The target is an MMB_0454 family protein from Mycoplasmatota.

Target sequence: MNYVIVNYGLNQVYTVYKQAFIQTIKAVFSKNPNVKLENNIEIKFNSTNTNISMILSFFTIENKKDFTTIFNNLINSLKETINLLIGTEPENISLLYKGKIANKKN

Starting minibinder sequence: PSAAERKKAAAELSKILDEVADLMEKGELTDEVKERYAQRAAETLKGFPEIVETVKNIIKYSGGYGDDLFQVLLNAYQLLQ

Backbone model:
């Protein structure tokens, strides 16, 4: 079973399934105008079912910001959203850069 | 290595990544330029032998030098964070 068990305190246990992580990660990318997610999210659950690691591929969208500004912002957003979901930052985030794409929509 | 030394190395590697990304966009990342940045990165990381070894292993299993210079540098940057 691909899940994380979260303890709120003495009398509450909450289970977070893989699909919740996938939707949360997709939301981070959809809210960030500087990046686009390649449609392949790999999530690994640790042996104790207390945390995850992720492997994601992404593009930057043409803009004037430095790459590491975009990258650090993305990493911090992913850490923050996972922390909100399971009460701790993910064990590992591996980001694979696929290059810059033009802002075709606008 | 101290937290301050790690932070300093990360800052230098950040500058390298930004410069390489810009050269990639401009189509100016020649093999000679790649080698110069690889040397600059190696010097930045020489105080972190475990990171250097990890990066060497990534290059070895990724099929060669310079094909993924940017990704190698990005992985090193993440390890310093």
């Amino acid at each position: 079973m691909n899940y994380v068990i979260v303890n709120y305190g003495l009398n509450q246990v909450y289970t977070v399934y893989k699909q919740a992580f996938i939707q949360t990660i997709k939301a981070v990318f959809s809210k960030n105008p500087n990046v686009k997610l390649e449609n392949n999210i790999e999530i690994k659950f640790n042996s104790t079912n207390t945390n995850i690691s992720m492997i994601l591929s992404f593009f930057t969208i043409e803009n004037k910001k430095d790459f590491t500004t975009i990258f650090n912002n993305l990493i911090n957003s992913l850490k923050e959203t996972i922390n909100l979901l399971i009460g701790t930052e993910p064990e590992n985030i591996s980001l694979l850069y696929k290059g810059k794409i033009a802002n075709k929509k606008n | 290595p101290s937290a301050a030394e790690r932070k300093k190395a990360a800052a230098e590697l950040s500058k390298i990544l930004d410069e390489v990304a810009d050269l990639m966009e401009k189509g100016e990342l020649t093999d000679e330029v790649k080698e110069r940045y690889a040397q600059r990165a190696a010097e930045t990381l020489k105080g972190f032998p475990e990171i250097v070894e990890t990066v060497k292993n990534i290059i070895k299993y990724s099929g060669g030098y310079g094909d993924d210079l940017f990704q190698v540098l990005l992985n090193a940057y993440q390890l310093l964070q």

The structures and binding effects described here may be plausible, but all are computed, not measured.

## Design 1: Gln78 to Lys

The binder's Gln78, in helix 4, rests against target Phe71 and hydrogen-bonds to the backbone of target Ile93. In the model, does Gln78 to Lys tighten or loosen the complex?

Prediction: It loosens it. Lysine keeps the backbone bond and adds one to target Asn92, but the lost packing on Phe71 probably matters more. The starting sequence remains the working design.

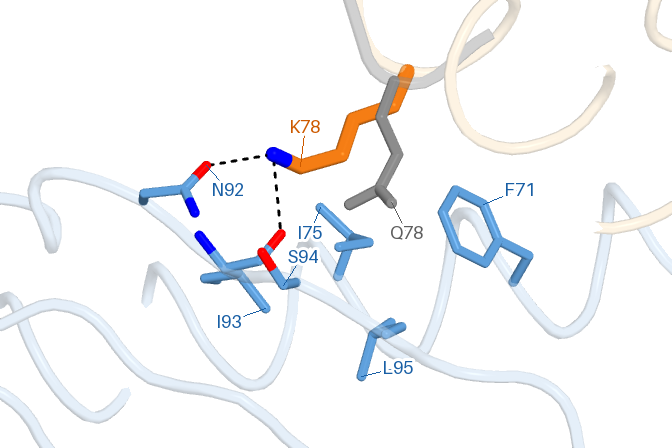
Gln78 to Lys near target Phe71, Asn92 and Ile93, with the old side chain gray, the new one orange and target residues blue. Here and below, any dashes link polar atoms that lie close in one sampled model; a bond that most other predictions lack is treated as absent in the text.

## Design 2: Asp18 to Ser

The binder's Asp18, in helix 1, lies against target Asp66 and Thr68, hydrogen-bonding to Thr68 and the backbone of Phe67 and Thr68. Does Asp18 to Ser make the binder less effective?

Prediction: Yes, far less effective, and no reliable bound arrangement emerges. Serine is probably too short to maintain these bonds.

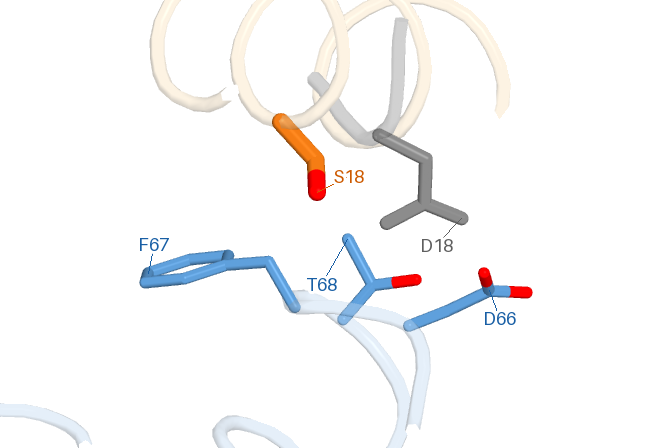
Asp18 to Ser, overlaid on the earlier pose, beside target Asp66, Phe67 and Thr68.

## Design 3: Tyr61 to Gln

The binder's Tyr61, in helix 3, has no lasting contact with the target. Is the Tyr61 to Gln variant predicted to bind more strongly?

Prediction: Yes, it appears to. Glutamine makes no steady contact either, so the contacts do not explain the gain. This becomes the working design.

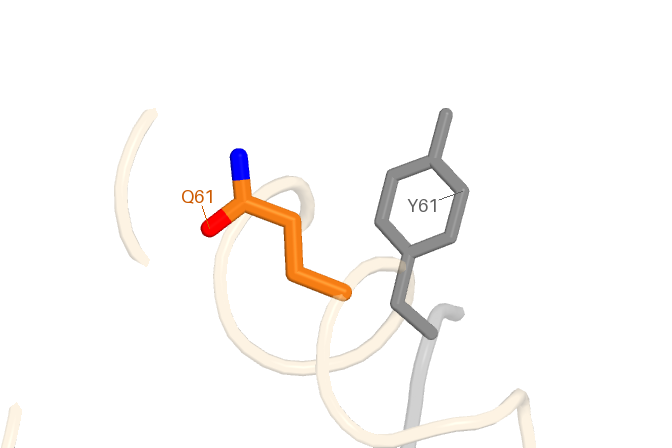
Tyr61 to Gln, with the old binder overlaid on the new pose and no target residue close enough to draw.

## Design 4: Gln78 to Phe

The binder's Gln78 touches target Phe71 and bonds to the Ile93 backbone. With Gln78 to Phe, does the binder become less sticky?

Prediction: Yes, much less sticky. The ring meets target Phe71 and Ile75 but cannot form the backbone bond, and binder Ala21 loses its packing on target Phe67. Together with the lysine result, this suggests position 78 needs both the packing and the bond.

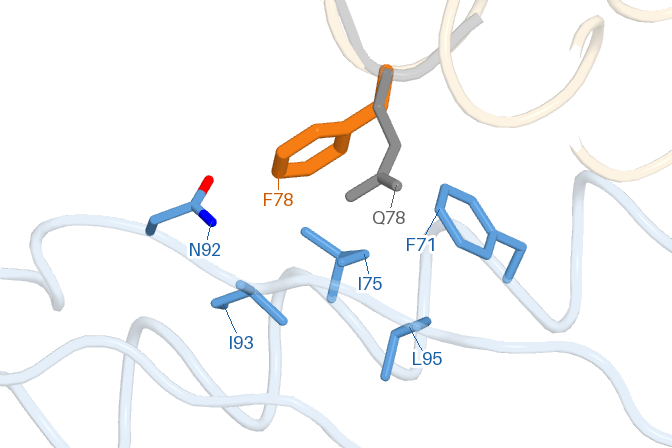
Gln78 to Phe near target Phe71, Ile75 and Ile93.

## Design 5: Phe70 to Leu

The binder's Phe70, in helix 4, sits against target Phe67 and Tyr97. Does Phe70 to Leu tighten or loosen the modelled complex?

Prediction: It loosens it greatly. Leucine reaches only Tyr97, suggesting that the larger, flat ring is needed to span both aromatic residues.

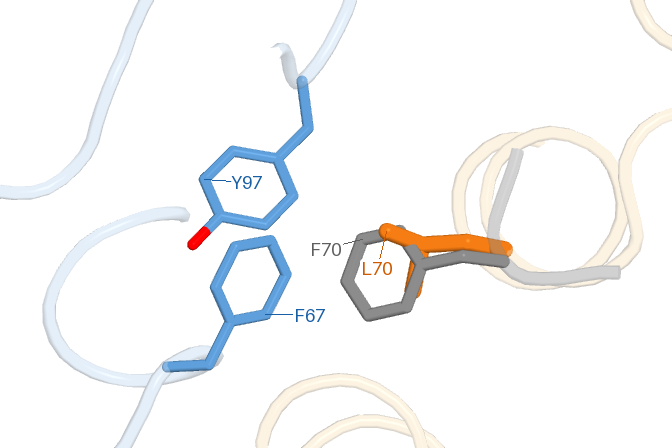
Phe70 to Leu beside target Phe67 and Tyr97.

## Design 6: Ile51 to Thr

The binder's Ile51, in helix 3, does not regularly touch the target. Does Ile51 to Thr render the binder less effective?

Prediction: No, about equally effective. Threonine also stays off the target. A hydrogen bond from binder Gln81 to target Asn72, seen at the start, reappears without evident benefit. The mutation is not kept.

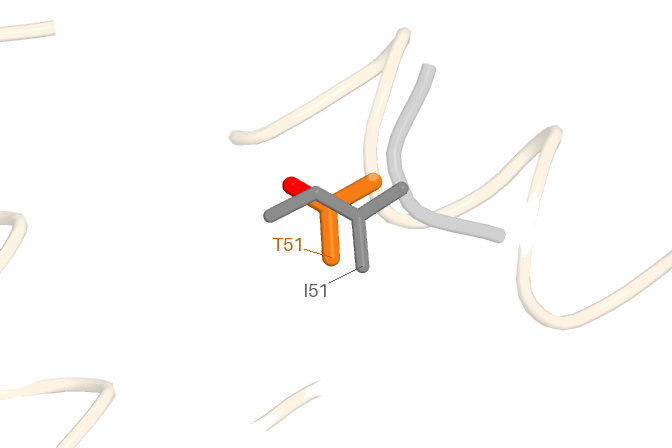
Ile51 to Thr, with no target residue near enough to show.

## Design 7: Glu25 to Arg

The binder's Glu25, in helix 1, forms a salt bridge with target Lys100, and in the starting model lies near the like-charged target Glu62. Is the Glu25 to Arg variant expected to bind more strongly?

Prediction: No, it appears to bind more weakly. Arginine still touches Lys100, but repulsion likely replaces attraction. Binder Gln81 regains its bond to target Asn72, which does not make up the loss.

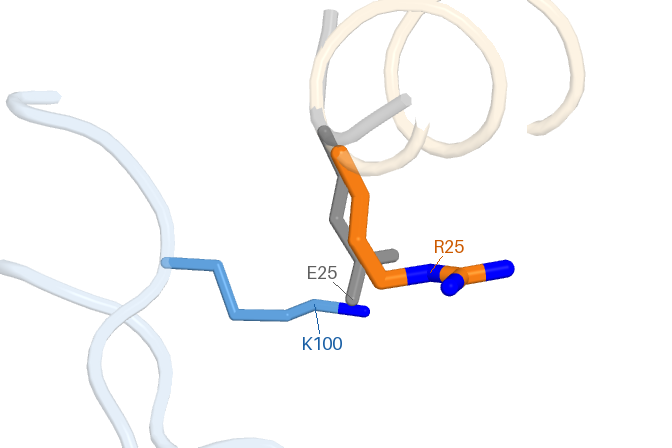
Glu25 to Arg beside target Lys100.

## Design 8: Tyr77 to Thr

The binder's Tyr77, in helix 4, lies across target Thr68, Phe71 and Asn72 and hydrogen-bonds to Asn72. Does Tyr77 to Thr leave the binder less sticky?

Prediction: Yes, far less, and the model cannot place the binder with confidence. Threonine keeps a hydroxyl but presumably lacks the reach and surface to cover this target helix.

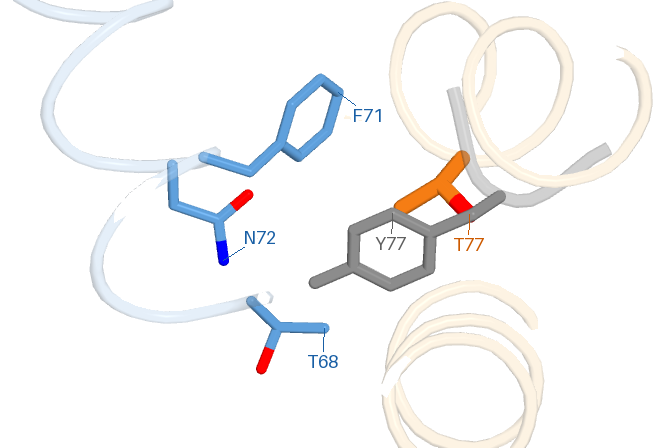
Tyr77 to Thr near target Thr68, Phe71 and Asn72.

## Design 9: Asp18 to Asn

The binder's Asp18 bonds to target Thr68 and the nearby backbone, while sitting close to the negatively charged target Asp66. In the model, does Asp18 to Asn tighten or loosen the complex?

Prediction: It tightens it. Asparagine retains those bonds and adds one to Asp66, although binder Ala21 loses its packing on target Phe67. A neutral amide of similar size probably preserves the fit while removing repulsion. This mutation joins Gln61 in the working design.

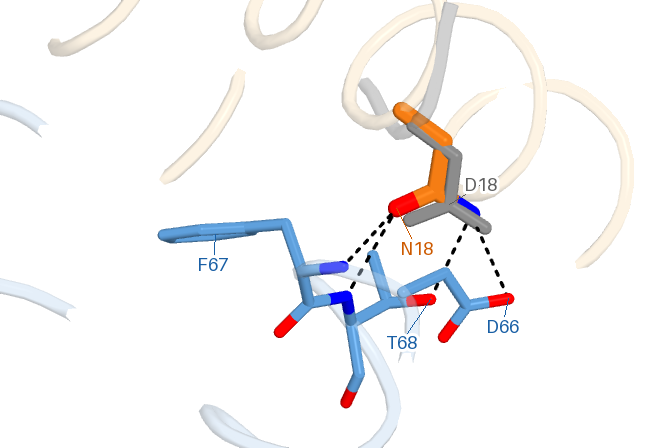
Asp18 to Asn beside target Asp66, Phe67 and Thr68.

## Design 10: Tyr77 to Asn

The binder's Tyr77 covers target Thr68, Phe71 and Asn72. Does Tyr77 to Asn make the binder less effective?

Prediction: Yes, much less effective, with no dependable docked structure. Asparagine can hydrogen-bond, but that apparently cannot replace the broad ring.

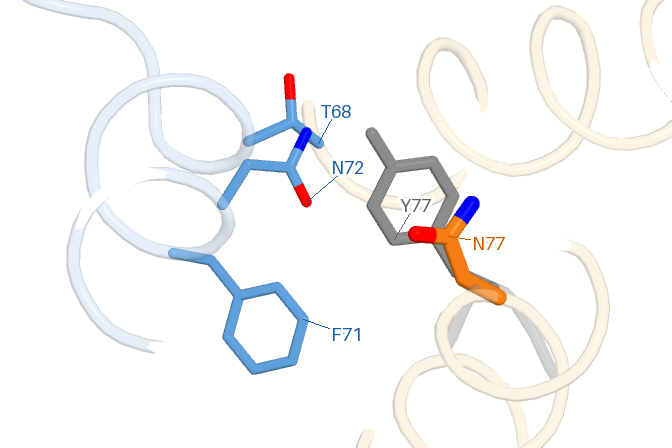
Tyr77 to Asn near target Thr68, Phe71 and Asn72.

## Design 11: Ser62 to Gln

The binder's Ser62, in helix 3, makes no consistent target contact. Is the Ser62 to Gln variant predicted to bind more strongly?

Prediction: No, it appears comparable. The longer glutamine only grazes Ser94 and Leu96 of the target, probably too lightly to matter. Serine stays.

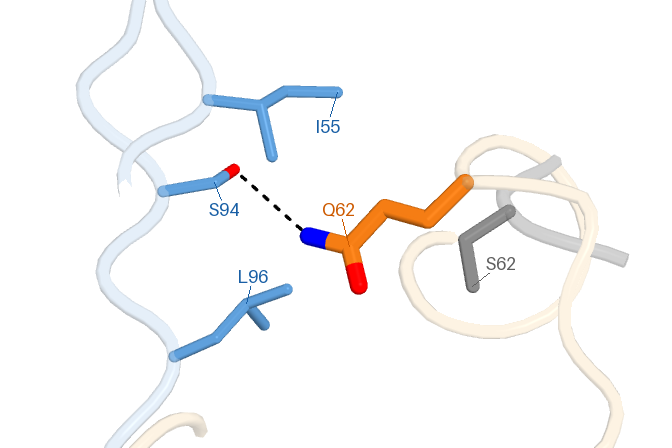
Ser62 to Gln near target Ile55, Ser94 and Leu96.

## Design 12: Asn18 to Ser

The binder's Asn18 hydrogen-bonds to target Asp66, Thr68 and the backbone of Phe67 and Thr68. With Asn18 to Ser, does the binder become less sticky?

Prediction: Yes, far less sticky. Serine merely brushes these residues. It is neutral too, so avoiding repulsion seems insufficient without the reach to make the bonds.

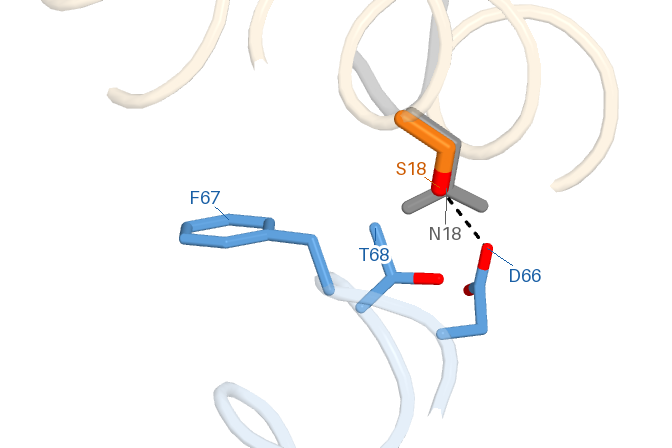
Asn18 to Ser beside target Asp66, Phe67 and Thr68.

## Design 13: Glu25 to Arg

The binder's Glu25 still pairs with target Lys100. With Asn18 now present, does Glu25 to Arg tighten or loosen the modelled complex?

Prediction: It loosens it greatly. Arginine again puts positive charge beside Lys100, and binder Asn18 loses its bond to target Asp66, which may add to the cost.

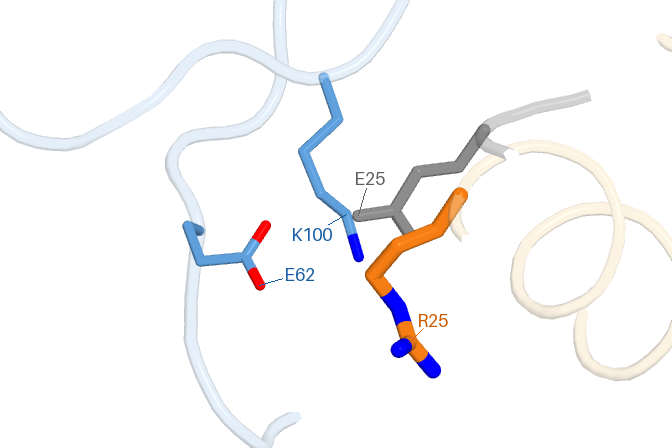
Glu25 to Arg near target Glu62 and Lys100.

## Design 14: Glu25 to Gln

The binder's Glu25 both leans on target Lys100 and forms a salt bridge with it. Does Glu25 to Gln render the binder less effective?

Prediction: Yes, less effective. Glutamine keeps the packing and hydrogen-bonds to target Glu62 and Lys100. The drop is smaller than with arginine on this working design, suggesting that Lys100 prefers a negative partner to a neutral one, and a positive one least.

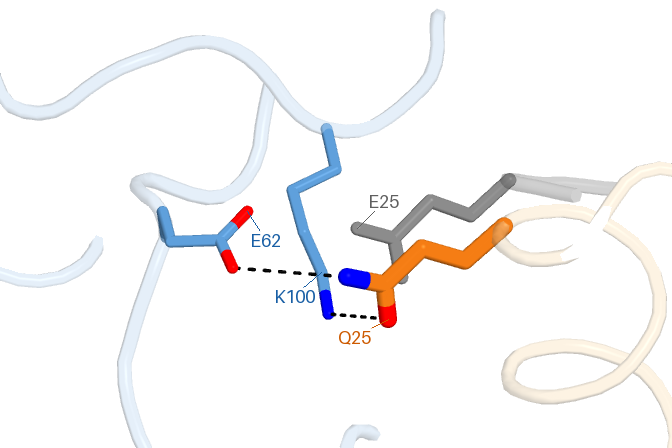
Glu25 to Gln near target Glu62 and Lys100.

## Design 15: Gln81 to Arg

The binder's last residue, Gln81, hydrogen-bonds to target Asn72. Is the Gln81 to Arg variant expected to bind more strongly?

Prediction: No, it appears comparable. Arginine keeps that bond, rests on Asn72 and also bonds to target Asn76. Its approach to the positive target Lys79 may cancel these gains. Glutamine stays.

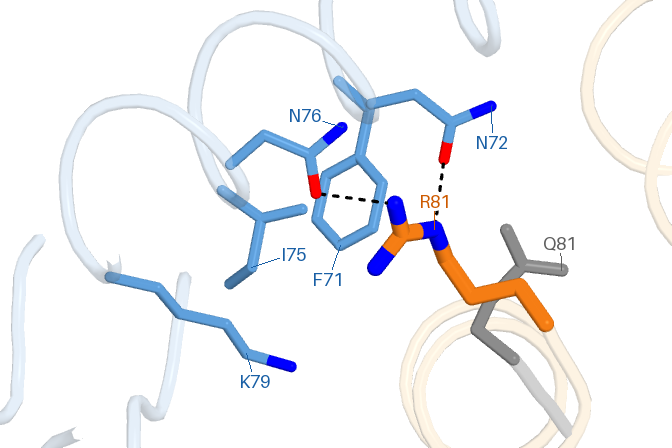
Gln81 to Arg near target Asn72, Asn76 and Lys79.

## Design 16: Met24 to Ile

The binder's Met24, in helix 1, has no persistent target contact. Does Met24 to Ile leave the binder less sticky?

Prediction: Yes, much less. Isoleucine has no steady contact either, so the interface offers no explanation. Its branched shape might disturb the binder's own packing.

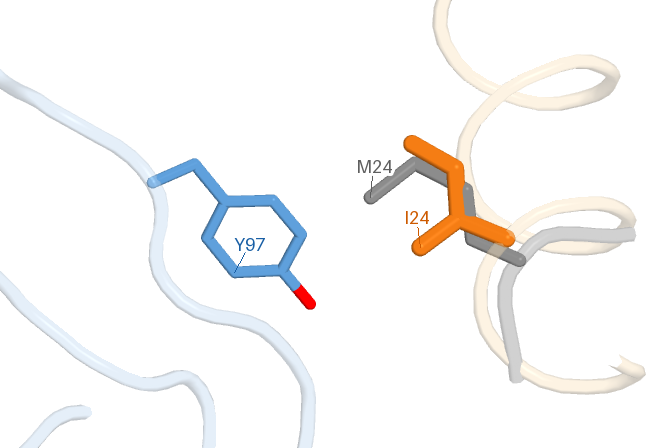
Met24 to Ile near target Tyr97.

## Design 17: Ala21 to Val

The binder's Ala21, in helix 1, now makes only glancing contact with target Phe67. In the model, does Ala21 to Val tighten or loosen the complex?

Prediction: It tightens it. Valine nestles against target Phe67 and Tyr97, probably filling nonpolar space that alanine leaves open. It joins Asn18 and Gln61 in the working design.

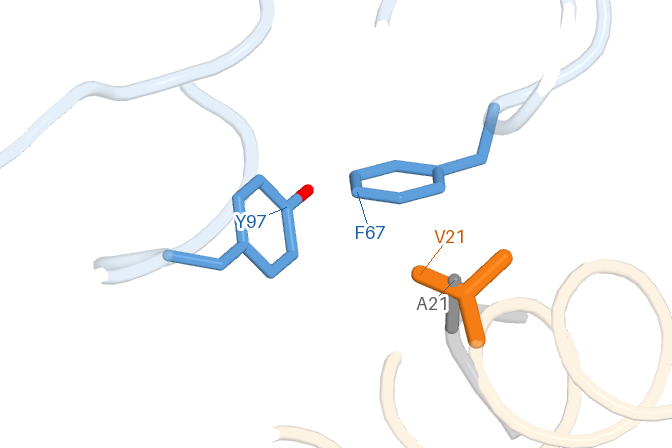
Ala21 to Val beside target Phe67 and Tyr97.

## Design 18: Tyr77 to Val

The binder's Tyr77 spans target Thr68, Phe71 and Asn72 and bonds to Asn72. Does Tyr77 to Val make the binder less effective?

Prediction: Yes, far less effective. Valine scarcely reaches Phe71 and Asn72. Binder Ser14 loses its bond to target Thr68, and binder Gln71 its bond to the target Tyr97 backbone. New contacts from binder Leu17, Glu25 and Gln78, to target Phe67, Tyr97 and Ile75 respectively, do not compensate. Like threonine and asparagine, valine seems too small here.

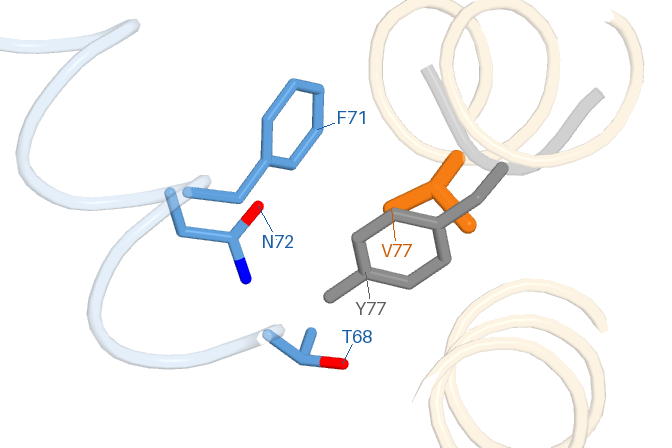
Tyr77 to Val near target Thr68, Phe71 and Asn72.

## The final design

The best overall is design 17, carrying Tyr61 to Gln, Asp18 to Asn and Ala21 to Val. It is predicted to bind far better than the start, with a confidently modelled interface.

Final sequence: PSAAERKKAAAELSKILNEVVDLMEKGELTDEVKERYAQRAAETLKGFPEIVETVKNIIKQSGGYGDDLFQVLLNAYQLLQ

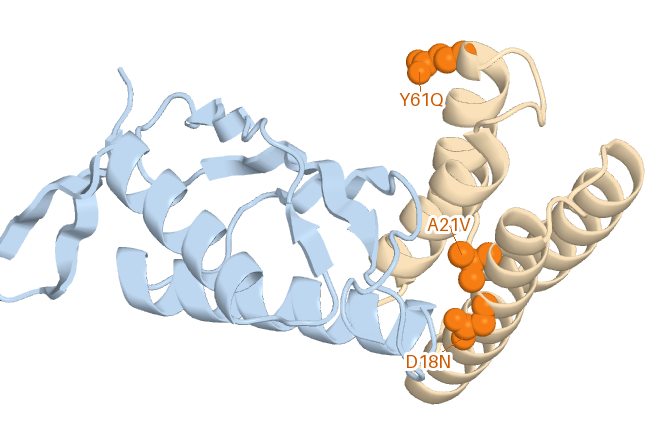
The final complex, with the target pale blue, the binder pale orange and side chains that differ from the start as orange spheres.

## What this target wants

The predictions favor nonpolar cover for the target's aromatic residues: binder Val21 and Phe70 against Phe67 and Tyr97, the untested binder Leu74 against Phe67 and Phe71, and the large binder Tyr77 across Thr68, Phe71 and Asn72.

Around this patch, they favor polar side chains of suitable length and charge. Binder Asn18 bonds to target Thr68 and the adjacent backbone without repelling Asp66, though its bond to Asp66 is absent from the final model. Binder Glu25 pairs with target Lys100, and binder Gln78 combines packing on Phe71 with a bond to the Ile93 backbone. Binder Ser14 and Leu17 also meet target Thr68, and binder Gln71 bonds to the backbone of target Leu95 and Tyr97, though these were never varied.

The predictions argue against smaller side chains at binder positions 18, 70 and 77, removing or reversing the charge at 25, and lysine or phenylalanine at 78. Positions 51, 62 and 81 tolerate the mutations tried. Gln61 and Met24 are favored without steady target contact, so positions that do not touch the target also deserve care.